The target was small ribosomal subunit protein bS20 from Erysipelothrix sp. Its site comprised two helical stretches, an adjoining loop and the C-terminus, and the binder was an antibody Fv, numbered sequentially along each chain.

Target sequence: MAVIASRKKQVRKNVKKTHHNKHLKSSIRTNVNNFNNAVLANDTELAHQAYKEATKLLDKSVSKNVHNKNFVNRKKSALRKAYNELT

Starting antibody: VH: EVQLVESGGGLVKPGGSLRLSCAASGFTFSRYLMHWVRQAPGKGLEWVSSITRSGRLKYYADSVKGRFTISRDNSGNSLFLQMNSLRVEDTAVYYCARPPREGPSGSERNDYGNWGQGTLVTVSS VL: QSVLTQTPSASGTPGQRVTISCSGSRSNIGKYYTYWFQQFPGAAPQLLIYRNDNRPSGVPARFSGSKSDTSASLAISGLRSEDEAHYYCAAFDSILRWLVFGGGTKVTVL

Folding the sequences together gives this model.
Amino acid sequence: MAVIASRKKQVRKNVKKTHHNKHLKSSIRTNVNNFNNAVLANDTELAHQAYKEATKLLDKSVSKNVHNKNFVNRKKSALRKAYNELT
Amino acid sequence: EVQLVESGGGLVKPGGSLRLSCAASGFTFSRYLMHWVRQAPGKGLEWVSSITRSGRLKYYADSVKGRFTISRDNSGNSLFLQMNSLRVEDTAVYYCARPPREGPSGSERNDYGNWGQGTLVTVSS
Amino acid sequence: QSVLTQTPSASGTPGQRVTISCSGSRSNIGKYYTYWFQQFPGAAPQLLIYRNDNRPSGVPARFSGSKSDTSASLAISGLRSEDEAHYYCAAFDSILRWLVFGGGTKVTVL
Repeated sequence: MAVIASRKKQVRKNVKKTHHNKHLKSSIRTNVNNFNNAVLANDTELAHQAYKEATKLLDKSVSKNVHNKNFVNRKKSALRKAYNELT
Repeated sequence: EVQLVESGGGLVKPGGSLRLSCAASGFTFSRYLMHWVRQAPGKGLEWVSSITRSGRLKYYADSVKGRFTISRDNSGNSLFLQMNSLRVEDTAVYYCARPPREGPSGSERNDYGNWGQGTLVTVSS
Repeated sequence: QSVLTQTPSASGTPGQRVTISCSGSRSNIGKYYTYWFQQFPGAAPQLLIYRNDNRPSGVPARFSGSKSDTSASLAISGLRSEDEAHYYCAAFDSILRWLVFGGGTKVTVL
């Protein structure tokens, strides 16, 4: 029982971690898409909100080992360049 | 005073090319996303293309994608539309347009959005 | 077909109130700012209302915009003969990923 329960606990942790990682990646994609749409719509308020949230989630993805630092830095740089396109 | 002046329209055969220009003055052109909008004779307004202030991002209506190229020269205060493989349905008055500014104070006094007078493109045999 | 639906015409006598509707969806008017343009015959469009309900400097107060859910309205109070023109609504659409216009409303002053 103890050995079987320990293996079941590890399986539950792995499934939960996988679900969190997919949700985090999906949330990043959603906020990047919202940002790109706000830029096209020339909507500074929506763009600012989506920029802040996408940046926050990207930083979180490094601390959760979902994305490496280099990927996140490149993505944040691209977002900042696009945000600077707004007046 | 803010001015947008389009030029380069004319009569062209199907399959031909034209390059439209829009000369901007009276504002800091490089701070603005710009649009091309067209209006077929007797019809409503149709968005054609947009370009961000640096020119890094460019967007096109599906009807013109692959045939038209938007560009800008910020040092020369000019917006351009290269139109290739022209079709009869491209016949329209083409306007360049500056959107209203979305700054923290809302629209600035000269930033409420402006349109040029338009340039006529006629595609006909 | 225009993505935003406008009644093709409206009319009134001087002094009356005329309202023009612009019907959209959650992907455009329901999420993004609505703009209104006035176009006199033979002239370029001019911005009349921006960000749903704001008037640029120089636009008379008798023009007002409003928005509810996925629809926008332009009202002209105290109609004048000089208001005879075409009126277009516009908004960004996130599904089409570009600016969309209504088909236009011709306002006639009787």

Initially, the light chain lay against target Asn37, Leu40 and Ala41, while heavy-chain CDR-H2 engaged Glu85 and CDR-H3 reached Asn42. Each mutant was compared with its parent, the best design up to that point. All structures, and all gains, losses and ties in binding, were computed rather than measured.

## Mutant 1: heavy-chain E102H

E102H in CDR-H3 was predicted to be tolerated. Histidine kept the glutamate's packing on target Asn42, added Asp43 and hydrogen-bonded through its backbone to Thr44. Lost contacts with target Leu86 and Thr87 may have offset this, and the parent was retained.

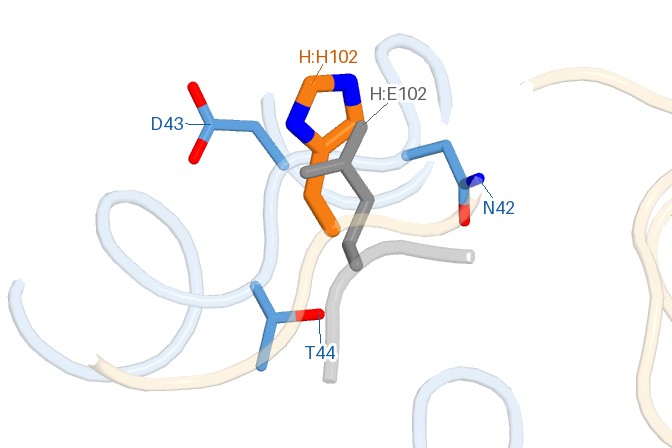
Heavy-chain E102H with Asn42, Asp43 and Thr44, showing the old side chain in gray, the new in orange and target residues in blue. Here and below, any dashes link polar atoms that lie close in one sampled model; the text counts only contacts that most of the models share.

## Mutant 2: light-chain Y32F

Y32F in CDR-L1 was predicted to bind worse. Tyrosine had packed against target Ala41 and Leu46. Only its hydroxyl was removed, but the mutant could not be placed reliably, leaving the cause unclear.

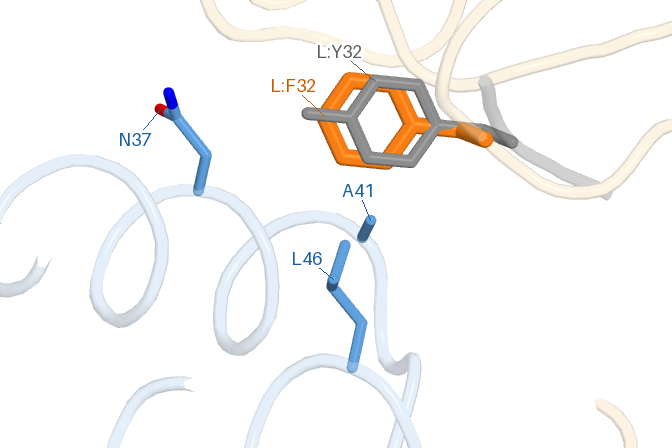
Light-chain Y32F with target Asn37, Ala41 and Leu46.

## Mutant 3: light-chain Y32G

With Y32G, computed binding went down sharply. No dependable model of the complex emerged, but removing the whole side chain presumably uncovered the nonpolar patch at target Ala41 and Leu46.

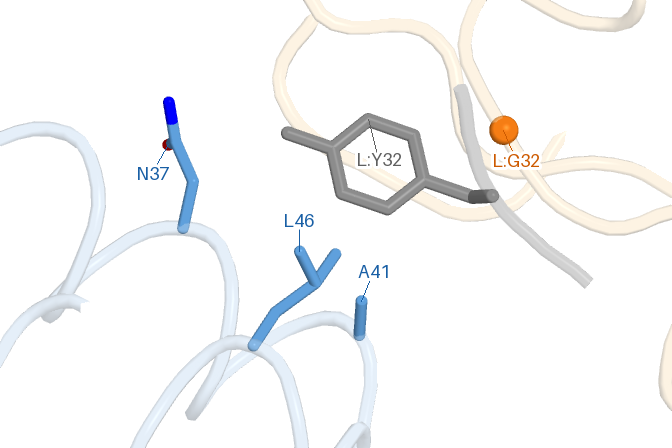
Light-chain Y32G, overlaid on the parent's pose, with target Asn37, Ala41 and Leu46.

## Mutant 4: heavy-chain S54Y

S54Y in CDR-H2 ranked level with the parent and was not kept. Tyrosine preserved the backbone hydrogen bond to target Glu85 but replaced serine's side-chain bond with packing. Heavy-chain Arg53 shifted its backbone partners from target residues 84–86 to Thr87, and heavy-chain Arg56 settled against Lys81 and Glu85, suggesting an even trade.

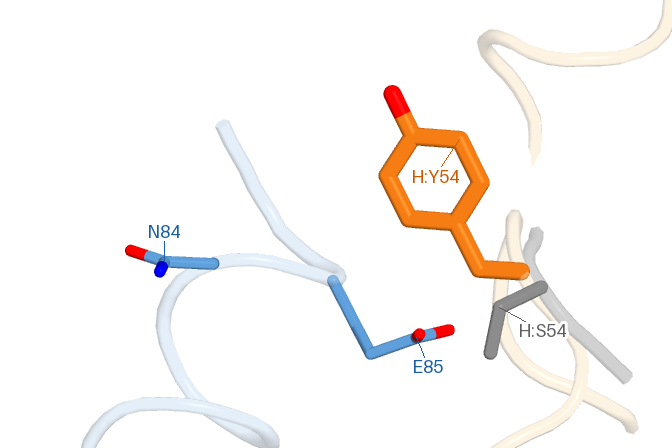
Heavy-chain S54Y with target Asn84 and Glu85.

## Mutant 5: heavy-chain R53Q+P100Y+E102S, light-chain F92R

This combination was predicted to be severely damaging. In the parent, heavy-chain Arg53 bonded to the target's C-terminal backbone, heavy-chain Pro100 and Glu102 met Asn42, and light-chain Phe92 covered Asn37, Leu40 and Ala41. Placing a charge on that largely nonpolar patch may have been costly, but the mutant's pose was uncertain and no mutation could be singled out.

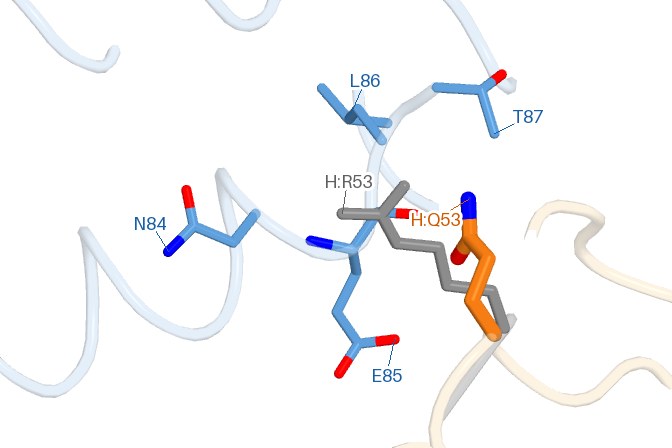
Heavy-chain R53Q, overlaid on the parent's pose, with target Asn84, Glu85, Leu86 and Thr87.

## Mutant 6: heavy-chain L33M+R53K+R56L+E102H

This mutant was expected to be a stronger binder and became the parent. In CDR-H1, Met33 reached target Asn42, where leucine had made no lasting contact. Lys53 still engaged Glu85 and bonded to the backbone of Asn84 and Thr87, while His102 traded packing on Asn42 for a backbone bond to Thr44.

Leu56 packed on target Lys81 and Glu85, which arginine had only grazed. Leucine plausibly suited their aliphatic stems and avoided a positive charge beside Lys81. No mutation could be credited individually, although E102H alone had been neutral.

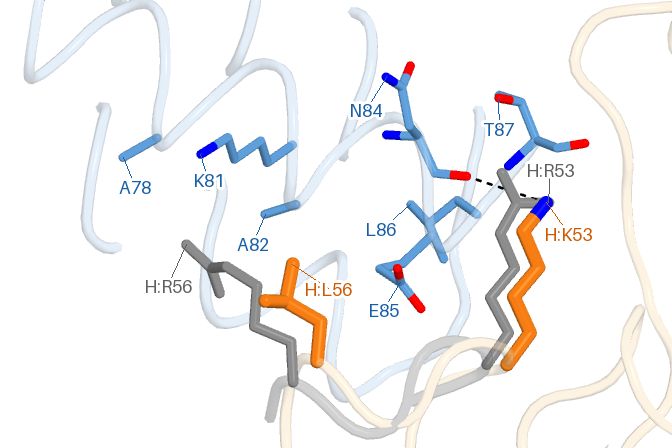
Heavy-chain R53K+R56L with target Ala78, Lys81, Ala82 and Asn84 through Thr87.

## Mutant 7: light-chain R97S

R97S in CDR-L3 was predicted to be advantageous and was carried forward. Arginine's hydrogen bond to target Asn37 disappeared, and serine only brushed Asn37 and Leu40. However, heavy-chain Met33 moved from Asn42 to Val39, and heavy-chain framework Trp47 gained packing on Leu40. The smaller side chain may have let this hydrophobic surface seat better.

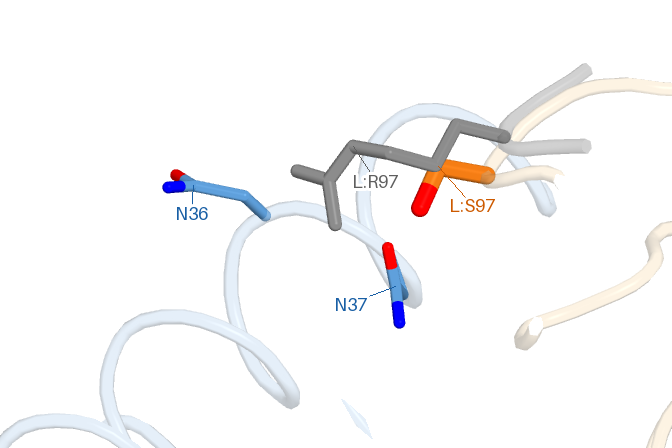
Light-chain R97S with target Asn36 and Asn37.

## Mutant 8: heavy-chain G55L

G55L in CDR-H2 ranked far lower than the parent. Glycine had lain at the fringe of target Glu85. Leucine found no stable partner, and its neighbor Leu56 lost packing on Glu85. The loop may have required a backbone conformation that favors glycine.

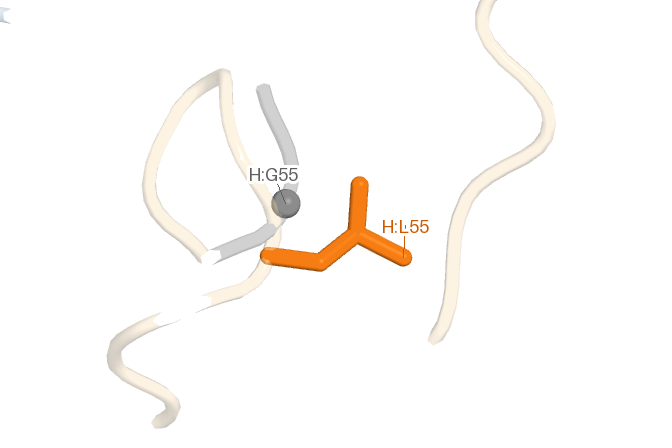
Heavy-chain G55L, with no target residue close enough to be drawn.

## Mutant 9: light-chain Y32F

On the current parent, Y32F was again expected to be a weaker binder. Phenylalanine kept the packing on target Ala41 and Leu46 and added Asn37, so the contacts did not explain the decline. The hydroxyl appeared to matter, although it had no identified hydrogen bond to the target.

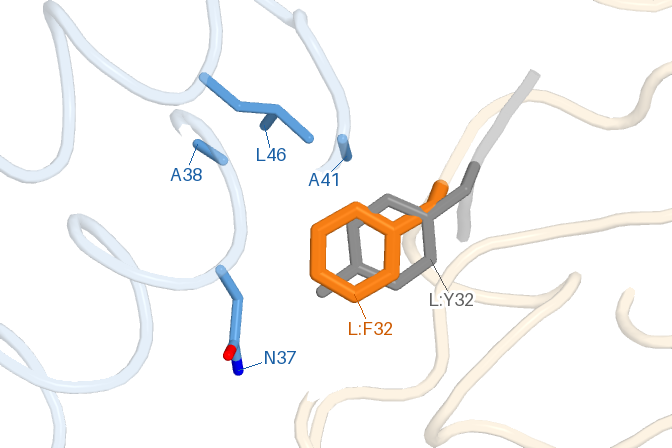
Light-chain Y32F with target Asn37, Ala38, Ala41 and Leu46.

## Mutant 10: light-chain W98A

Computed binding went up with W98A in CDR-L3, and this mutant became the parent. Both tryptophan and alanine made only marginal contact with target Leu40. Shedding bulk may have eased the loop's fit, but the contacts offered no explanation.

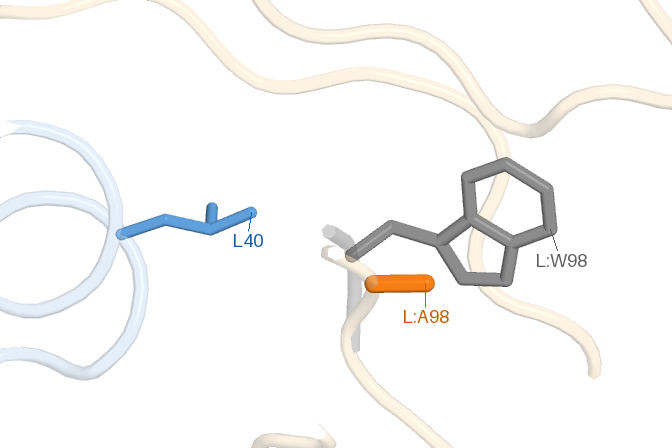
Light-chain W98A with target Leu40.

## Mutant 11: heavy-chain R101K

R101K in CDR-H3 left computed binding essentially unchanged and was set aside. Arginine had only skimmed target Asn42 and Thr87, and lysine made no persistent contact, consistent with a peripheral position.

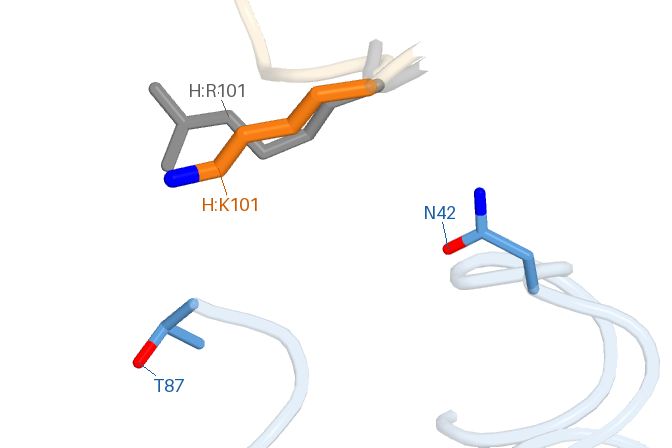
Heavy-chain R101K with target Asn42 and Thr87.

## Mutant 12: light-chain L99F

L99F in CDR-L3 was predicted to be tolerated, without displacing the parent. The ring extended leucine's packing on target Leu40 to Ala41, and light-chain Ser94 gained a backbone bond to Asn37. Heavy-chain Met33 lost Val39, possibly cancelling the benefit.

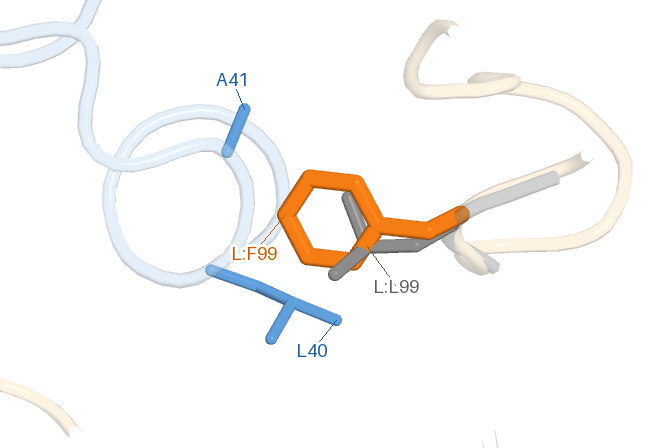
Light-chain L99F with target Leu40 and Ala41.

## Mutant 13: heavy-chain L56F

L56F ranked about the same as the parent, which was retained. Phenylalanine covered target Lys81, Ala82 and Glu85, as leucine had, and also reached Ala78. Leucine apparently already supplied the useful packing on this helix.

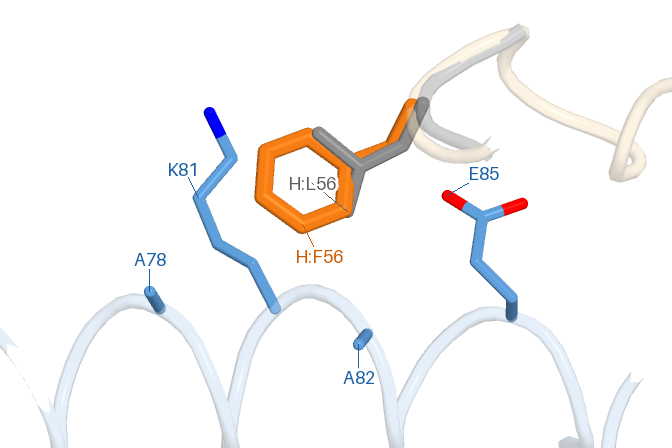
Heavy-chain L56F with target Ala78, Lys81, Ala82 and Glu85.

## Mutant 14: heavy-chain R31Y+Y59A, light-chain F92H+L99Q

The combination was predicted to be neutral and was not adopted. Heavy-chain position 31 remained without steady contact. In CDR-H2, Ala59 still packed on target Leu40 but lost tyrosine's contact with Val39 and its bond to the Asn36 backbone. Heavy-chain Met33 and Trp47 also lost their packing.

Light-chain His92 preserved phenylalanine's contacts and added hydrogen bonds to target Asn37, while Gln99 bonded to the Leu40 backbone instead of packing on that residue. These polar gains may have balanced the losses.

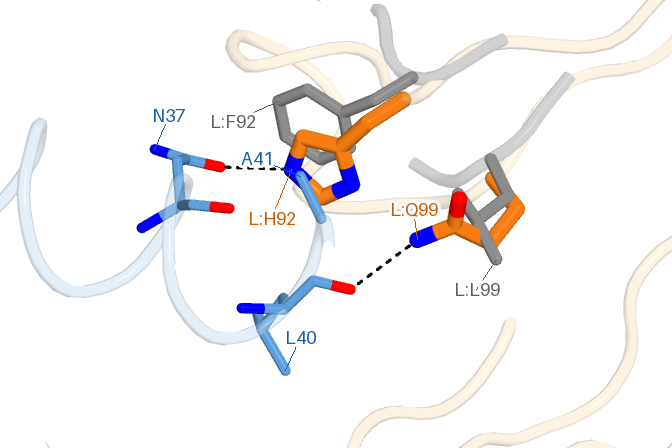
Light-chain F92H+L99Q with target Asn37, Leu40 and Ala41.

## Mutant 15: heavy-chain K53R+Y59F, light-chain Y32W+Y33G

This mutant was predicted to bind worse. Heavy-chain Arg53 bonded to the backbone of target Asn84 and Glu85 instead of Thr87, and Phe59 packed on Asn36 but lacked the hydroxyl to bond with it. Light-chain Trp32 kept Ala41 and Leu46 and reached Asp43, which Gly33 no longer contacted. The individual effects could not be separated.

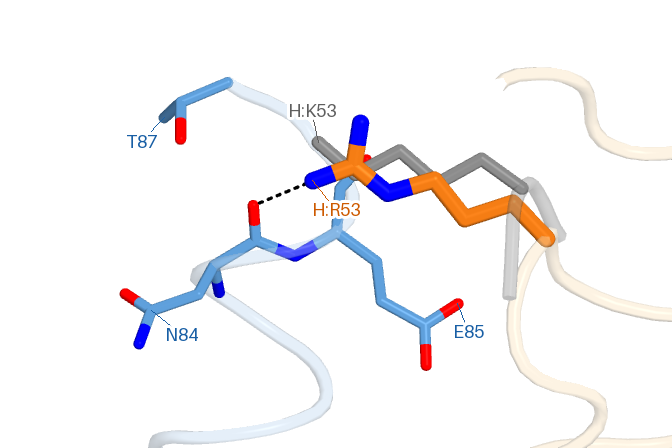
Heavy-chain K53R with target Asn84, Glu85 and Thr87.

## Mutant 16: light-chain Y33F

Computed binding held steady with Y33F in CDR-L1, and the parent stayed. Either ring packed on target Asp43, suggesting that this hydroxyl was dispensable, although heavy-chain His102 lost its bond to the Asn42 backbone.

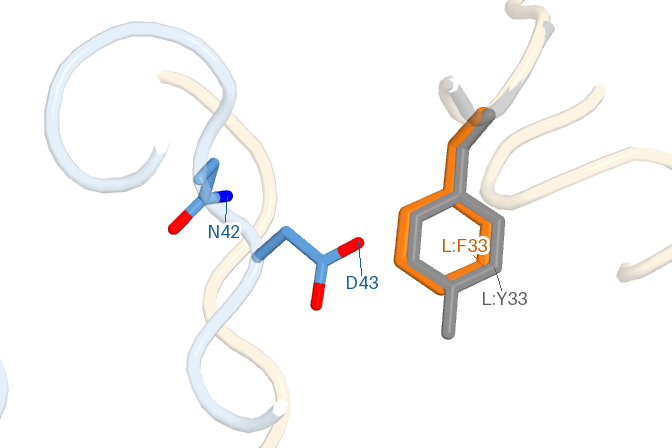
Light-chain Y33F with target Asn42 and Asp43.

## Mutant 17: light-chain Y32T

Y32T was predicted to be damaging. Threonine lost tyrosine's packing on target Ala41 and Leu46, probably because it was too short. A hydroxyl without the ring did not appear sufficient.

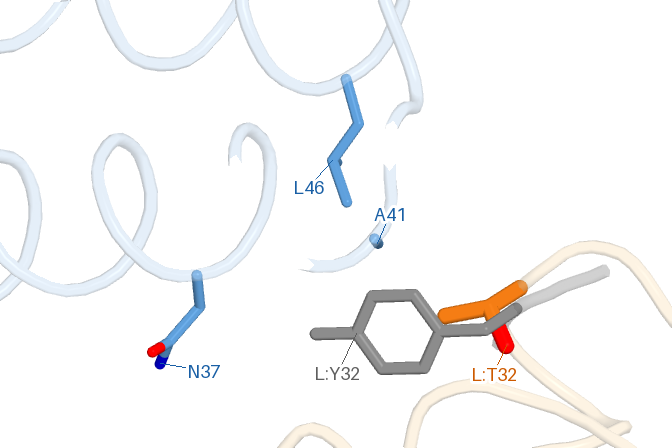
Light-chain Y32T with target Asn37, Ala41 and Leu46.

## Final design and target preferences

The best design was mutant 10, carrying heavy-chain L33M+R53K+R56L+E102H and light-chain R97S+W98A. It was predicted to bind far better than the starting antibody, with moderate confidence in the modelled interface.

Final antibody: VH: EVQLVESGGGLVKPGGSLRLSCAASGFTFSRYMMHWVRQAPGKGLEWVSSITKSGLLKYYADSVKGRFTISRDNSGNSLFLQMNSLRVEDTAVYYCARPPRHGPSGSERNDYGNWGQGTLVTVSS VL: QSVLTQTPSASGTPGQRVTISCSGSRSNIGKYYTYWFQQFPGAAPQLLIYRNDNRPSGVPARFSGSKSDTSASLAISGLRSEDEAHYYCAAFDSILSALVFGGGTKVTVL

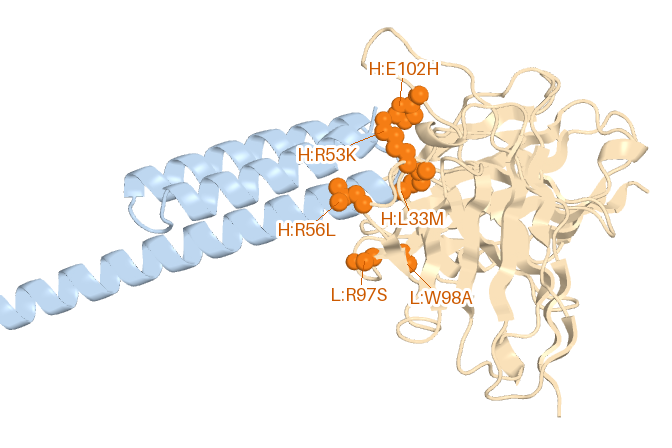
The final complex, with the target in pale blue, the antibody in pale orange and side chains that differ from the start as orange spheres.

The predictions favored a largely hydrophobic cover over target Val39, Leu40, Ala41 and Leu46, supplied by heavy-chain Met33, Trp47, Leu57 and Tyr59 and light-chain Tyr32, Phe92 and Leu99. Light-chain position 32 preferred tyrosine to every replacement tested, whereas position 33 accepted tyrosine or phenylalanine against Asp43.

Around target Glu85, the favored design offered hydrogen bonds from heavy-chain Thr52, Lys53 and Ser54, with leucine at position 56, where phenylalanine served equally well. Heavy-chain Pro100 and His102 bonded to target Asn42. The models favored small side chains at light-chain positions 97 and 98, and argued against replacing light-chain Tyr32 or adding bulk at heavy-chain Gly55.